# Mutational analysis of a nanobody against an Alteromonas Hpt domain-containing protein

The starting design is a 119-residue nanobody (VHH) modelled against a largely helical surface of an Hpt domain-containing protein from Alteromonas. All structures and binding effects described here come from computation, not experiment.

Target sequence: MKGFAMTADTQANLWNAEEALARLGGNETLLNRIVGMYLDQVNLKQQQLVAAINAMNLDEIRLQSHSLKGLSGDVGADAVREKASNIELFAKENAMDKVASEAENLDAVIKATIAKMEKGL

Starting nanobody: EVQLVESGGGVVQPGRSLRLSCAASGFSISSGSTSWVRQAPGKGLEWIGDIDPGGRLHYNPSLKSLVTISRDDSTNTLYLQMNSLRAEDTAIYYCAKIQFDDSSITFLWGKGTLVTVSS

Numbering is sequential along each chain and follows no antibody scheme. Target Arg33 is held by a salt bridge from Asp50 and a hydrogen bond from His58, both in CDR2. In the framework, Trp47 lies against target Thr29, Leu30 and Arg33, Asn60 meets target Thr29, and Leu45 makes a backbone hydrogen bond to target Asn27.

In CDR3, Phe100 sits among target Met37, Tyr38, Gln41 and Leu71, while Ile98 and Phe107 rest against target Met37 and Ile34, respectively. Backbone hydrogen bonds link binder Asp102 to target Ser67 and binder Ile105 to target Asp74. Each variant is built from and compared with the incumbent, the best design so far.

## 1. D102Q

D102Q is expected to make little difference, and the starting design remains the incumbent. Binder Gln102 keeps the backbone hydrogen bond to target Ser67 and also reaches target Leu63. A main-chain bond can survive a change of side chain, which may explain the tolerance. The added contact brings no evident gain.

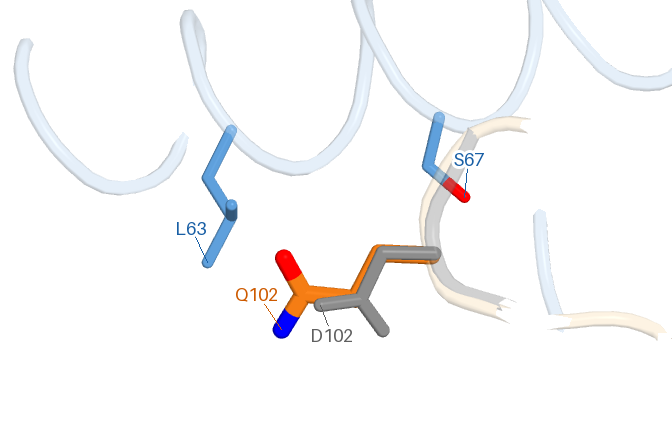
D102Q beside target Leu63 and Ser67, with the old side chain in gray, the new one in orange and target residues in blue. Throughout, dashed lines are the polar contacts of just the one model drawn; some don't hold up in repeat predictions, and the text doesn't count them.

## 2. I105P

With I105P, the nanobody is far less likely to bind, by the model, and the mutation is dropped. Binder Ile105 both leans on target Asp74 and forms a backbone hydrogen bond with it, whereas the variant cannot be placed reliably. Proline lacks an amide hydrogen and restricts the backbone, either of which could upset this part of CDR3.

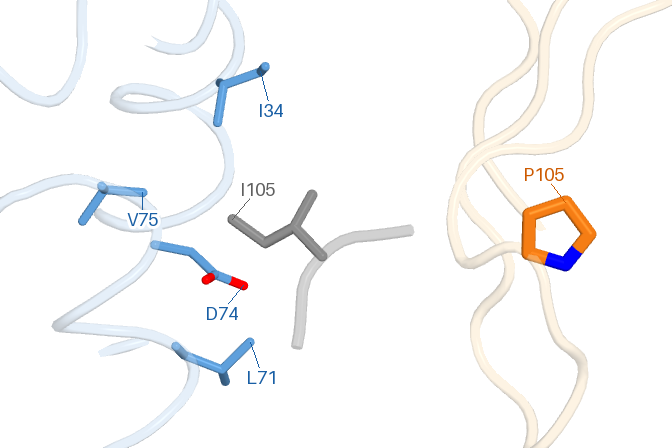
I105P superimposed on the earlier design's pose, with target Ile34, Leu71, Asp74 and Val75.

## 3. F107Y

F107Y is expected to hurt, so the incumbent stands. Binder Phe107 lies against target Ile34, but no dependable arrangement emerges with tyrosine. The added hydroxyl may be poorly suited to these nonpolar surroundings, although there are no new contacts to confirm this.

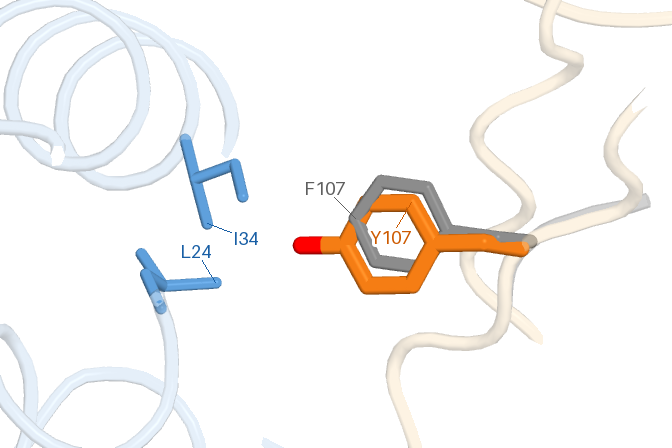
F107Y near target Leu24 and Ile34.

## 4. D50E

D50E is predicted to destabilize the complex severely and is not kept. Binder Asp50 sits against target Arg33 and forms a salt bridge with it, while the glutamate variant's binding mode is uncertain. Because the charge is unchanged, the result suggests that reach matters: one extra methylene may carry the carboxylate out of position.

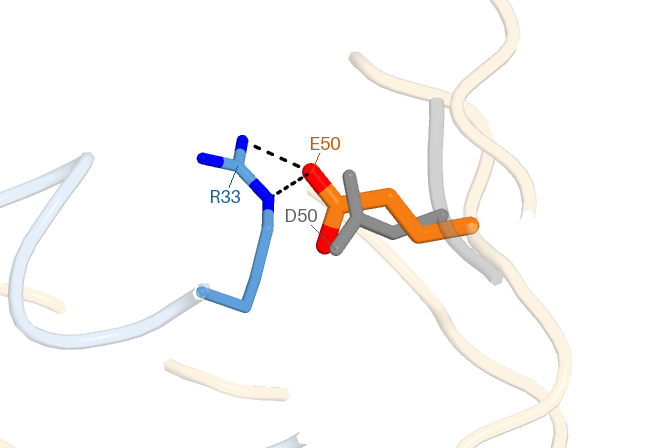
D50E with target Arg33.

## 5. I105L

I105L is predicted to stabilize the complex greatly, and this variant becomes the incumbent. Binder Leu105 retains both interactions with target Asp74 and adds contact with target Ile34. Nearby, binder Phe100 gains target Ile34 and Val75, while binder Phe107 loses its contact with Ile34. Leucine branches one carbon farther from the backbone than isoleucine, which plausibly lets CDR3 fit the hydrophobic patch more closely with no change in side-chain volume.

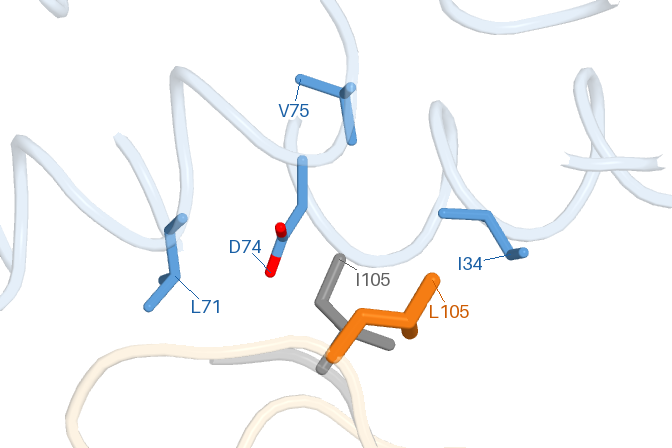
I105L among target Ile34, Leu71, Asp74 and Val75.

## 6. D50P+I98L

The model rates D50P+I98L far less likely to bind, and neither mutation is retained. The nanobody adopts a different pose. Its residue 50 exchanges the salt bridge to target Arg33 for contact with target Met56. Its residue 98, previously in light contact with target Leu30, Ile34 and Met37, now meets target Ile53, Asn54 and Met56. Losing the charge pair could promote this shift, but the two mutations are not separated here.

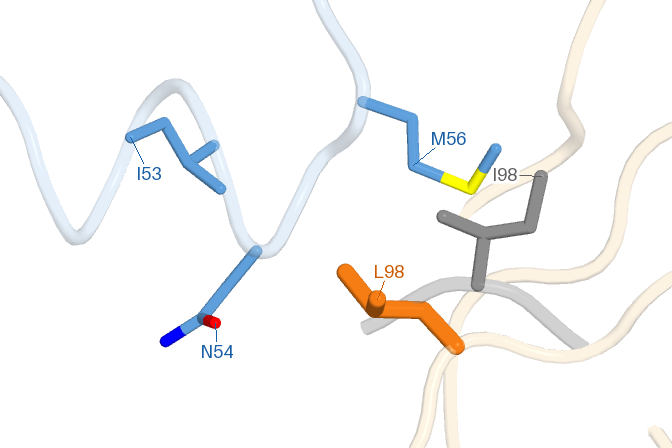
I98L with target Ile53, Asn54 and Met56, the old binder superimposed on the new pose.

## 7. H58W

H58W is predicted to destabilize the complex and is set aside. Binder Trp58 still lies against target Arg33, but the hydrogen bond made by histidine disappears. Histidine has a ring nitrogen that can accept a bond from arginine and tryptophan does not, so the larger ring seems a poor substitute for that polar interaction.

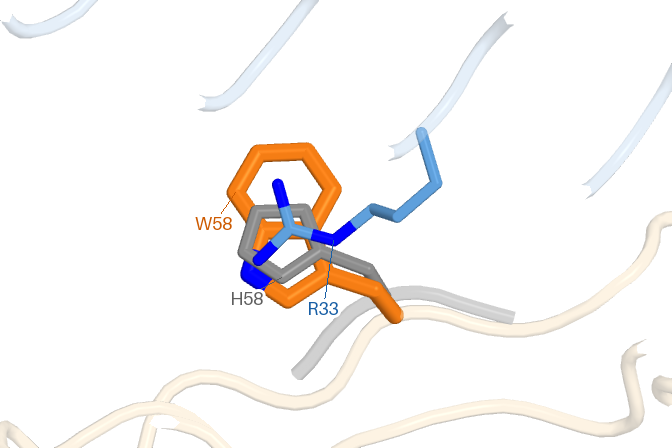
H58W beside target Arg33.

## 8. R56G

R56G leaves the design less likely to bind, by the model, and arginine stays. Binder Arg56 only grazes target Asp40, and glycine makes no consistent contact. So marginal an interaction explains little, although lost long-range attraction or a more flexible CDR2 could contribute.

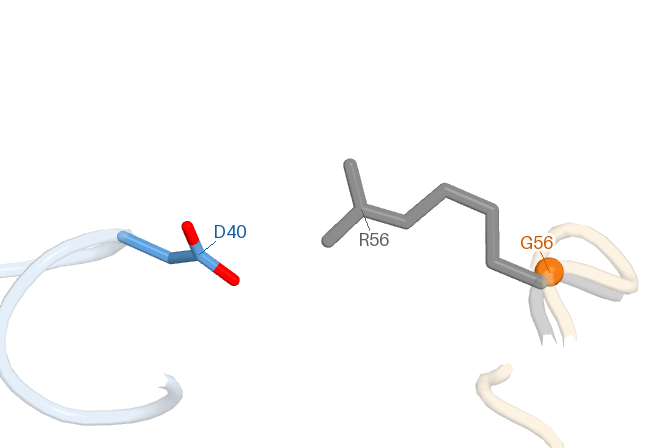
R56G near target Asp40.

## 9. S33M+S104R

Together, S33M+S104R are expected to hurt considerably, and the incumbent is unchanged. In CDR1, Ser33 skims target Arg33 and Met37, whereas methionine settles against the latter. Binder residue 104 remains at the fringe of target Leu71 and Asp74, and framework Asn60 loses its contact with target Thr29. These modest changes neither explain the size of the penalty nor identify the mutation responsible.

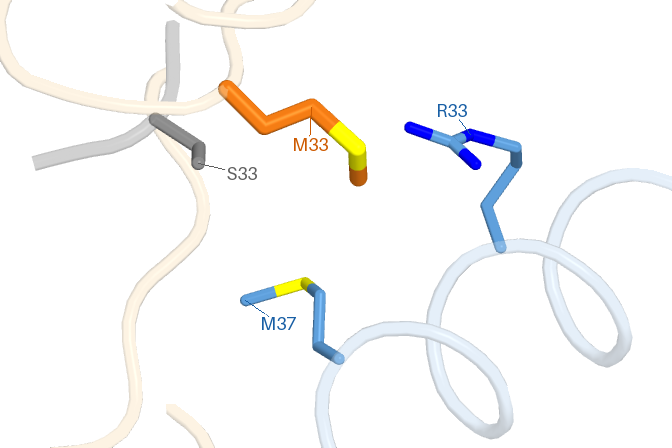
Binder mutation S33M with target Arg33 and Met37.

## 10. F100R+S103N

For F100R+S103N, a large destabilization is predicted, and the pair is discarded. In the incumbent, Phe100 nestles among target Ile34, Met37, Tyr38, Gln41, Leu71 and Val75, while binder Ser103 brushes the target helix from His66 to Asp74. The variant has no trustworthy placement. Putting a charge into the mostly nonpolar site of the phenyl ring is the likelier cause, though it is not tested alone.

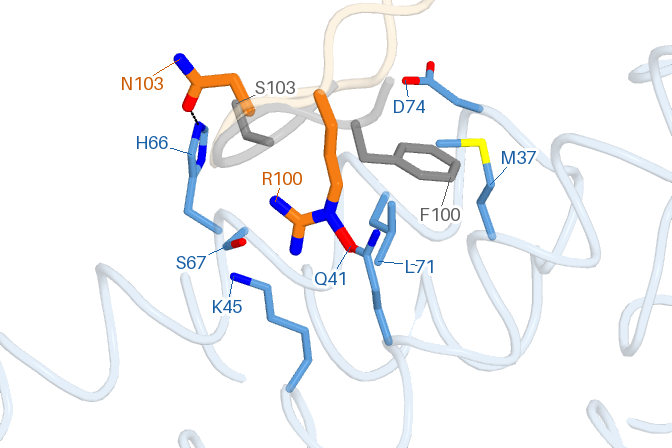
F100R+S103N with target Met37, Gln41, Lys45, His66, Ser67, Leu71 and Asp74.

## 11. D52L+S103T

D52L+S103T makes binding much less likely in the model and is not carried forward. Binder residue 52 remains in slight contact with target Arg33, as does binder residue 103 with the target helix bearing His66. Elsewhere, binder His58 loses its hydrogen bond to Arg33. Asp52 may help organize the polar CDR2 groups around that arginine, but the paired mutations leave this unproven.

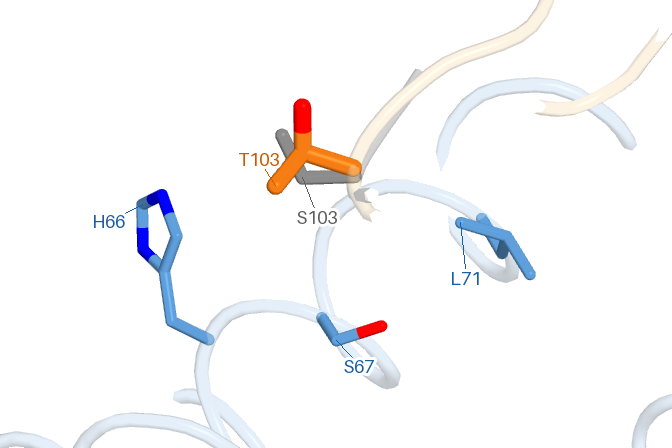
S103T near target His66, Ser67 and Leu71.

## 12. D102N+S103N

D102N+S103N is expected to help, and both mutations join I105L in the incumbent. Binder Asn102 preserves the backbone hydrogen bond to target Ser67, and binder Asn103 rests against target His66, which serine only brushed. The benefit could reflect this fuller contact, the removal of a negative charge, or both. S103N is evidently acceptable in this setting, which adds to the suspicion against F100R in variant 10.

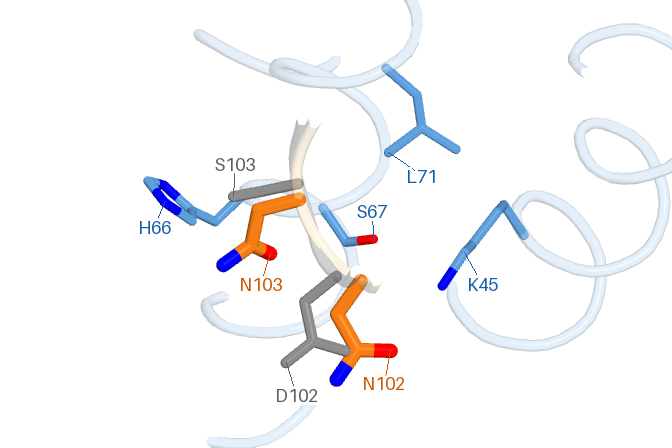
D102N+S103N with target Lys45, His66, Ser67 and Leu71.

## 13. N103T

With N103T, the design is about as likely to bind as before, by the model, so Asn103 stays. Threonine maintains the contact with target His66, suggesting that either small polar side chain can serve. This tolerance also points toward D52L as the liability in variant 11, although the backgrounds differ.

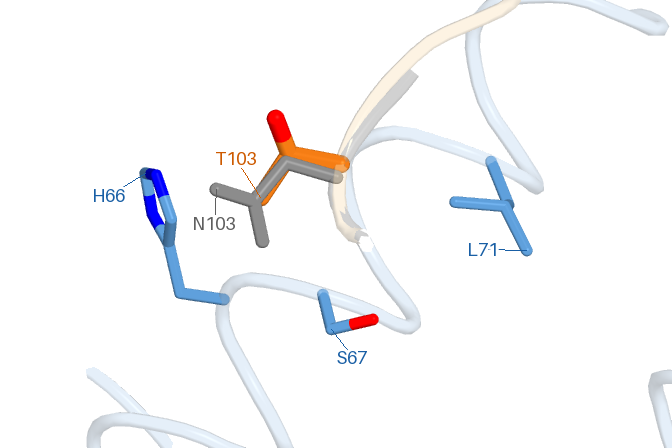
N103T beside target His66, Ser67 and Leu71.

## 14. Q99D

Q99D is predicted to stabilize the complex and enters the incumbent. Binder residue 99 makes only glancing contact with target Met37 before and after. Around it, binder Ile98 closes onto target Leu30 and binder Asn102 gains a hydrogen bond to target Lys45, while framework Leu45 loses its backbone bond to target Asn27. The effect therefore appears indirect, perhaps through an adjustment in the shape of CDR3.

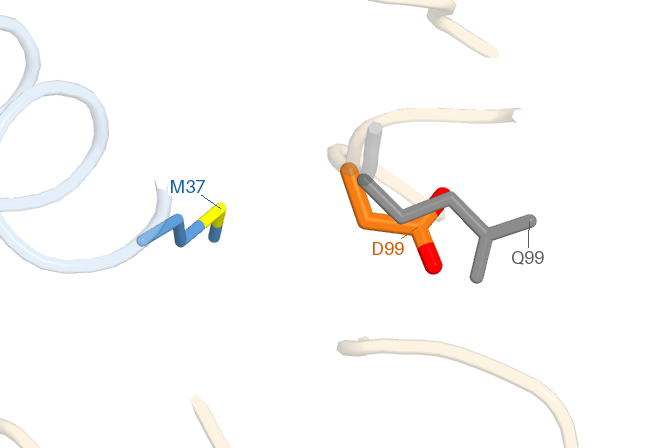
Q99D near target Met37.

## 15. I98N+F107M

I98N+F107M is expected to hurt badly, and the incumbent is retained. Binder Ile98 covers target Leu30 and Ile34, whereas binder Phe107 now scarcely reaches target Leu24. No well-defined complex is obtained for the variant. A polar amide would be a poor match for the aliphatic surface under residue 98, but F107M may also contribute.

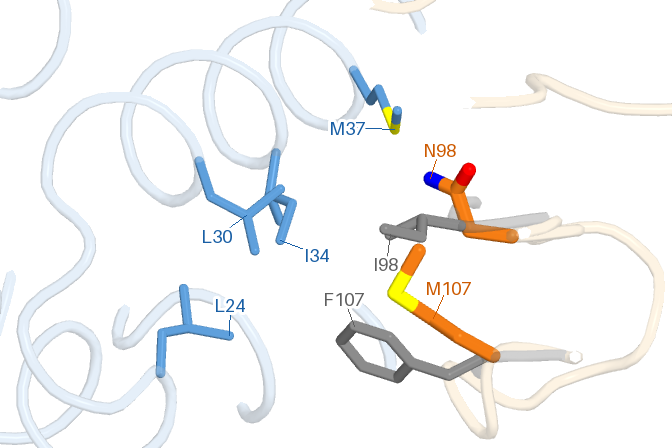
I98N+F107M superimposed on the earlier design's pose, with target Leu24, Leu30, Ile34 and Met37.

## 16. I98L

On its own, I98L is predicted to destabilize the complex strongly and is rejected. The fit of binder Ile98 against target Leu30 and Ile34 gives way to an uncertain placement of the nanobody. Leucine is similarly hydrophobic, so the beta-branched shape of isoleucine probably matters. That reading agrees with variants 6 and 15, which also replace it.

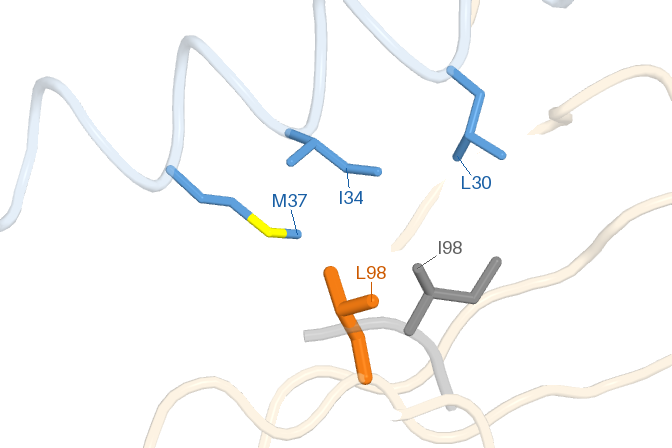
I98L with target Leu30, Ile34 and Met37.

## Final design and target preferences

The best design is variant 14, carrying Q99D+D102N+S103N+I105L. By the model, it is far more likely to bind than the starting nanobody, and its interface is predicted with confidence.

Final nanobody: EVQLVESGGGVVQPGRSLRLSCAASGFSISSGSTSWVRQAPGKGLEWIGDIDPGGRLHYNPSLKSLVTISRDDSTNTLYLQMNSLRAEDTAIYYCAKIDFDNNSLTFLWGKGTLVTVSS

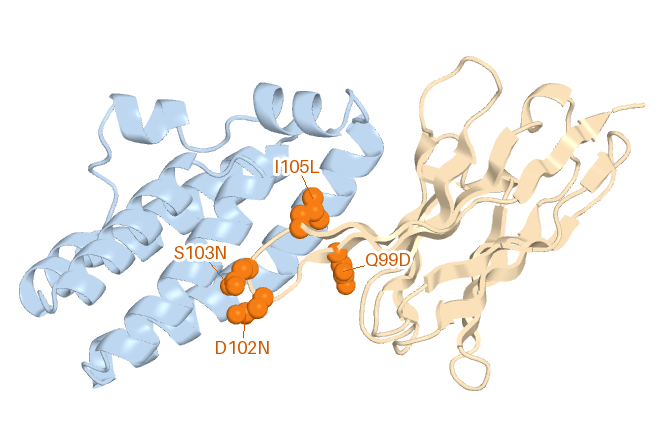
The whole final complex, with the target in pale blue, the binder in pale orange and the side chains that differ from the start as orange spheres.

The predictions favor a binder that engages two neighboring features. Around target Arg33, they favor a short acidic side chain at binder position 50 and a hydrogen-bonding histidine at 58. Framework Trp47 and Asn60 add contacts in this region but are never varied. Over the hydrophobic surface of target Leu30, Ile34, Met37, Leu71 and Val75, they favor closely fitted nonpolar residues in CDR3: isoleucine at 98, phenylalanine at 100 and leucine at 105.

At the margins, the predictions favor binder Asp99, Asn102 combined with asparagine or threonine at 103, and retention of Arg56, Phe107 and probably Asp52. They argue against proline at binder position 105, glutamate at 50, tryptophan at 58 and, on the evidence of paired mutations, asparagine at 98 or arginine at 100. Conservative exchanges also need care, since replacing isoleucine with leucine is expected to help greatly at 105 and hurt greatly at 98.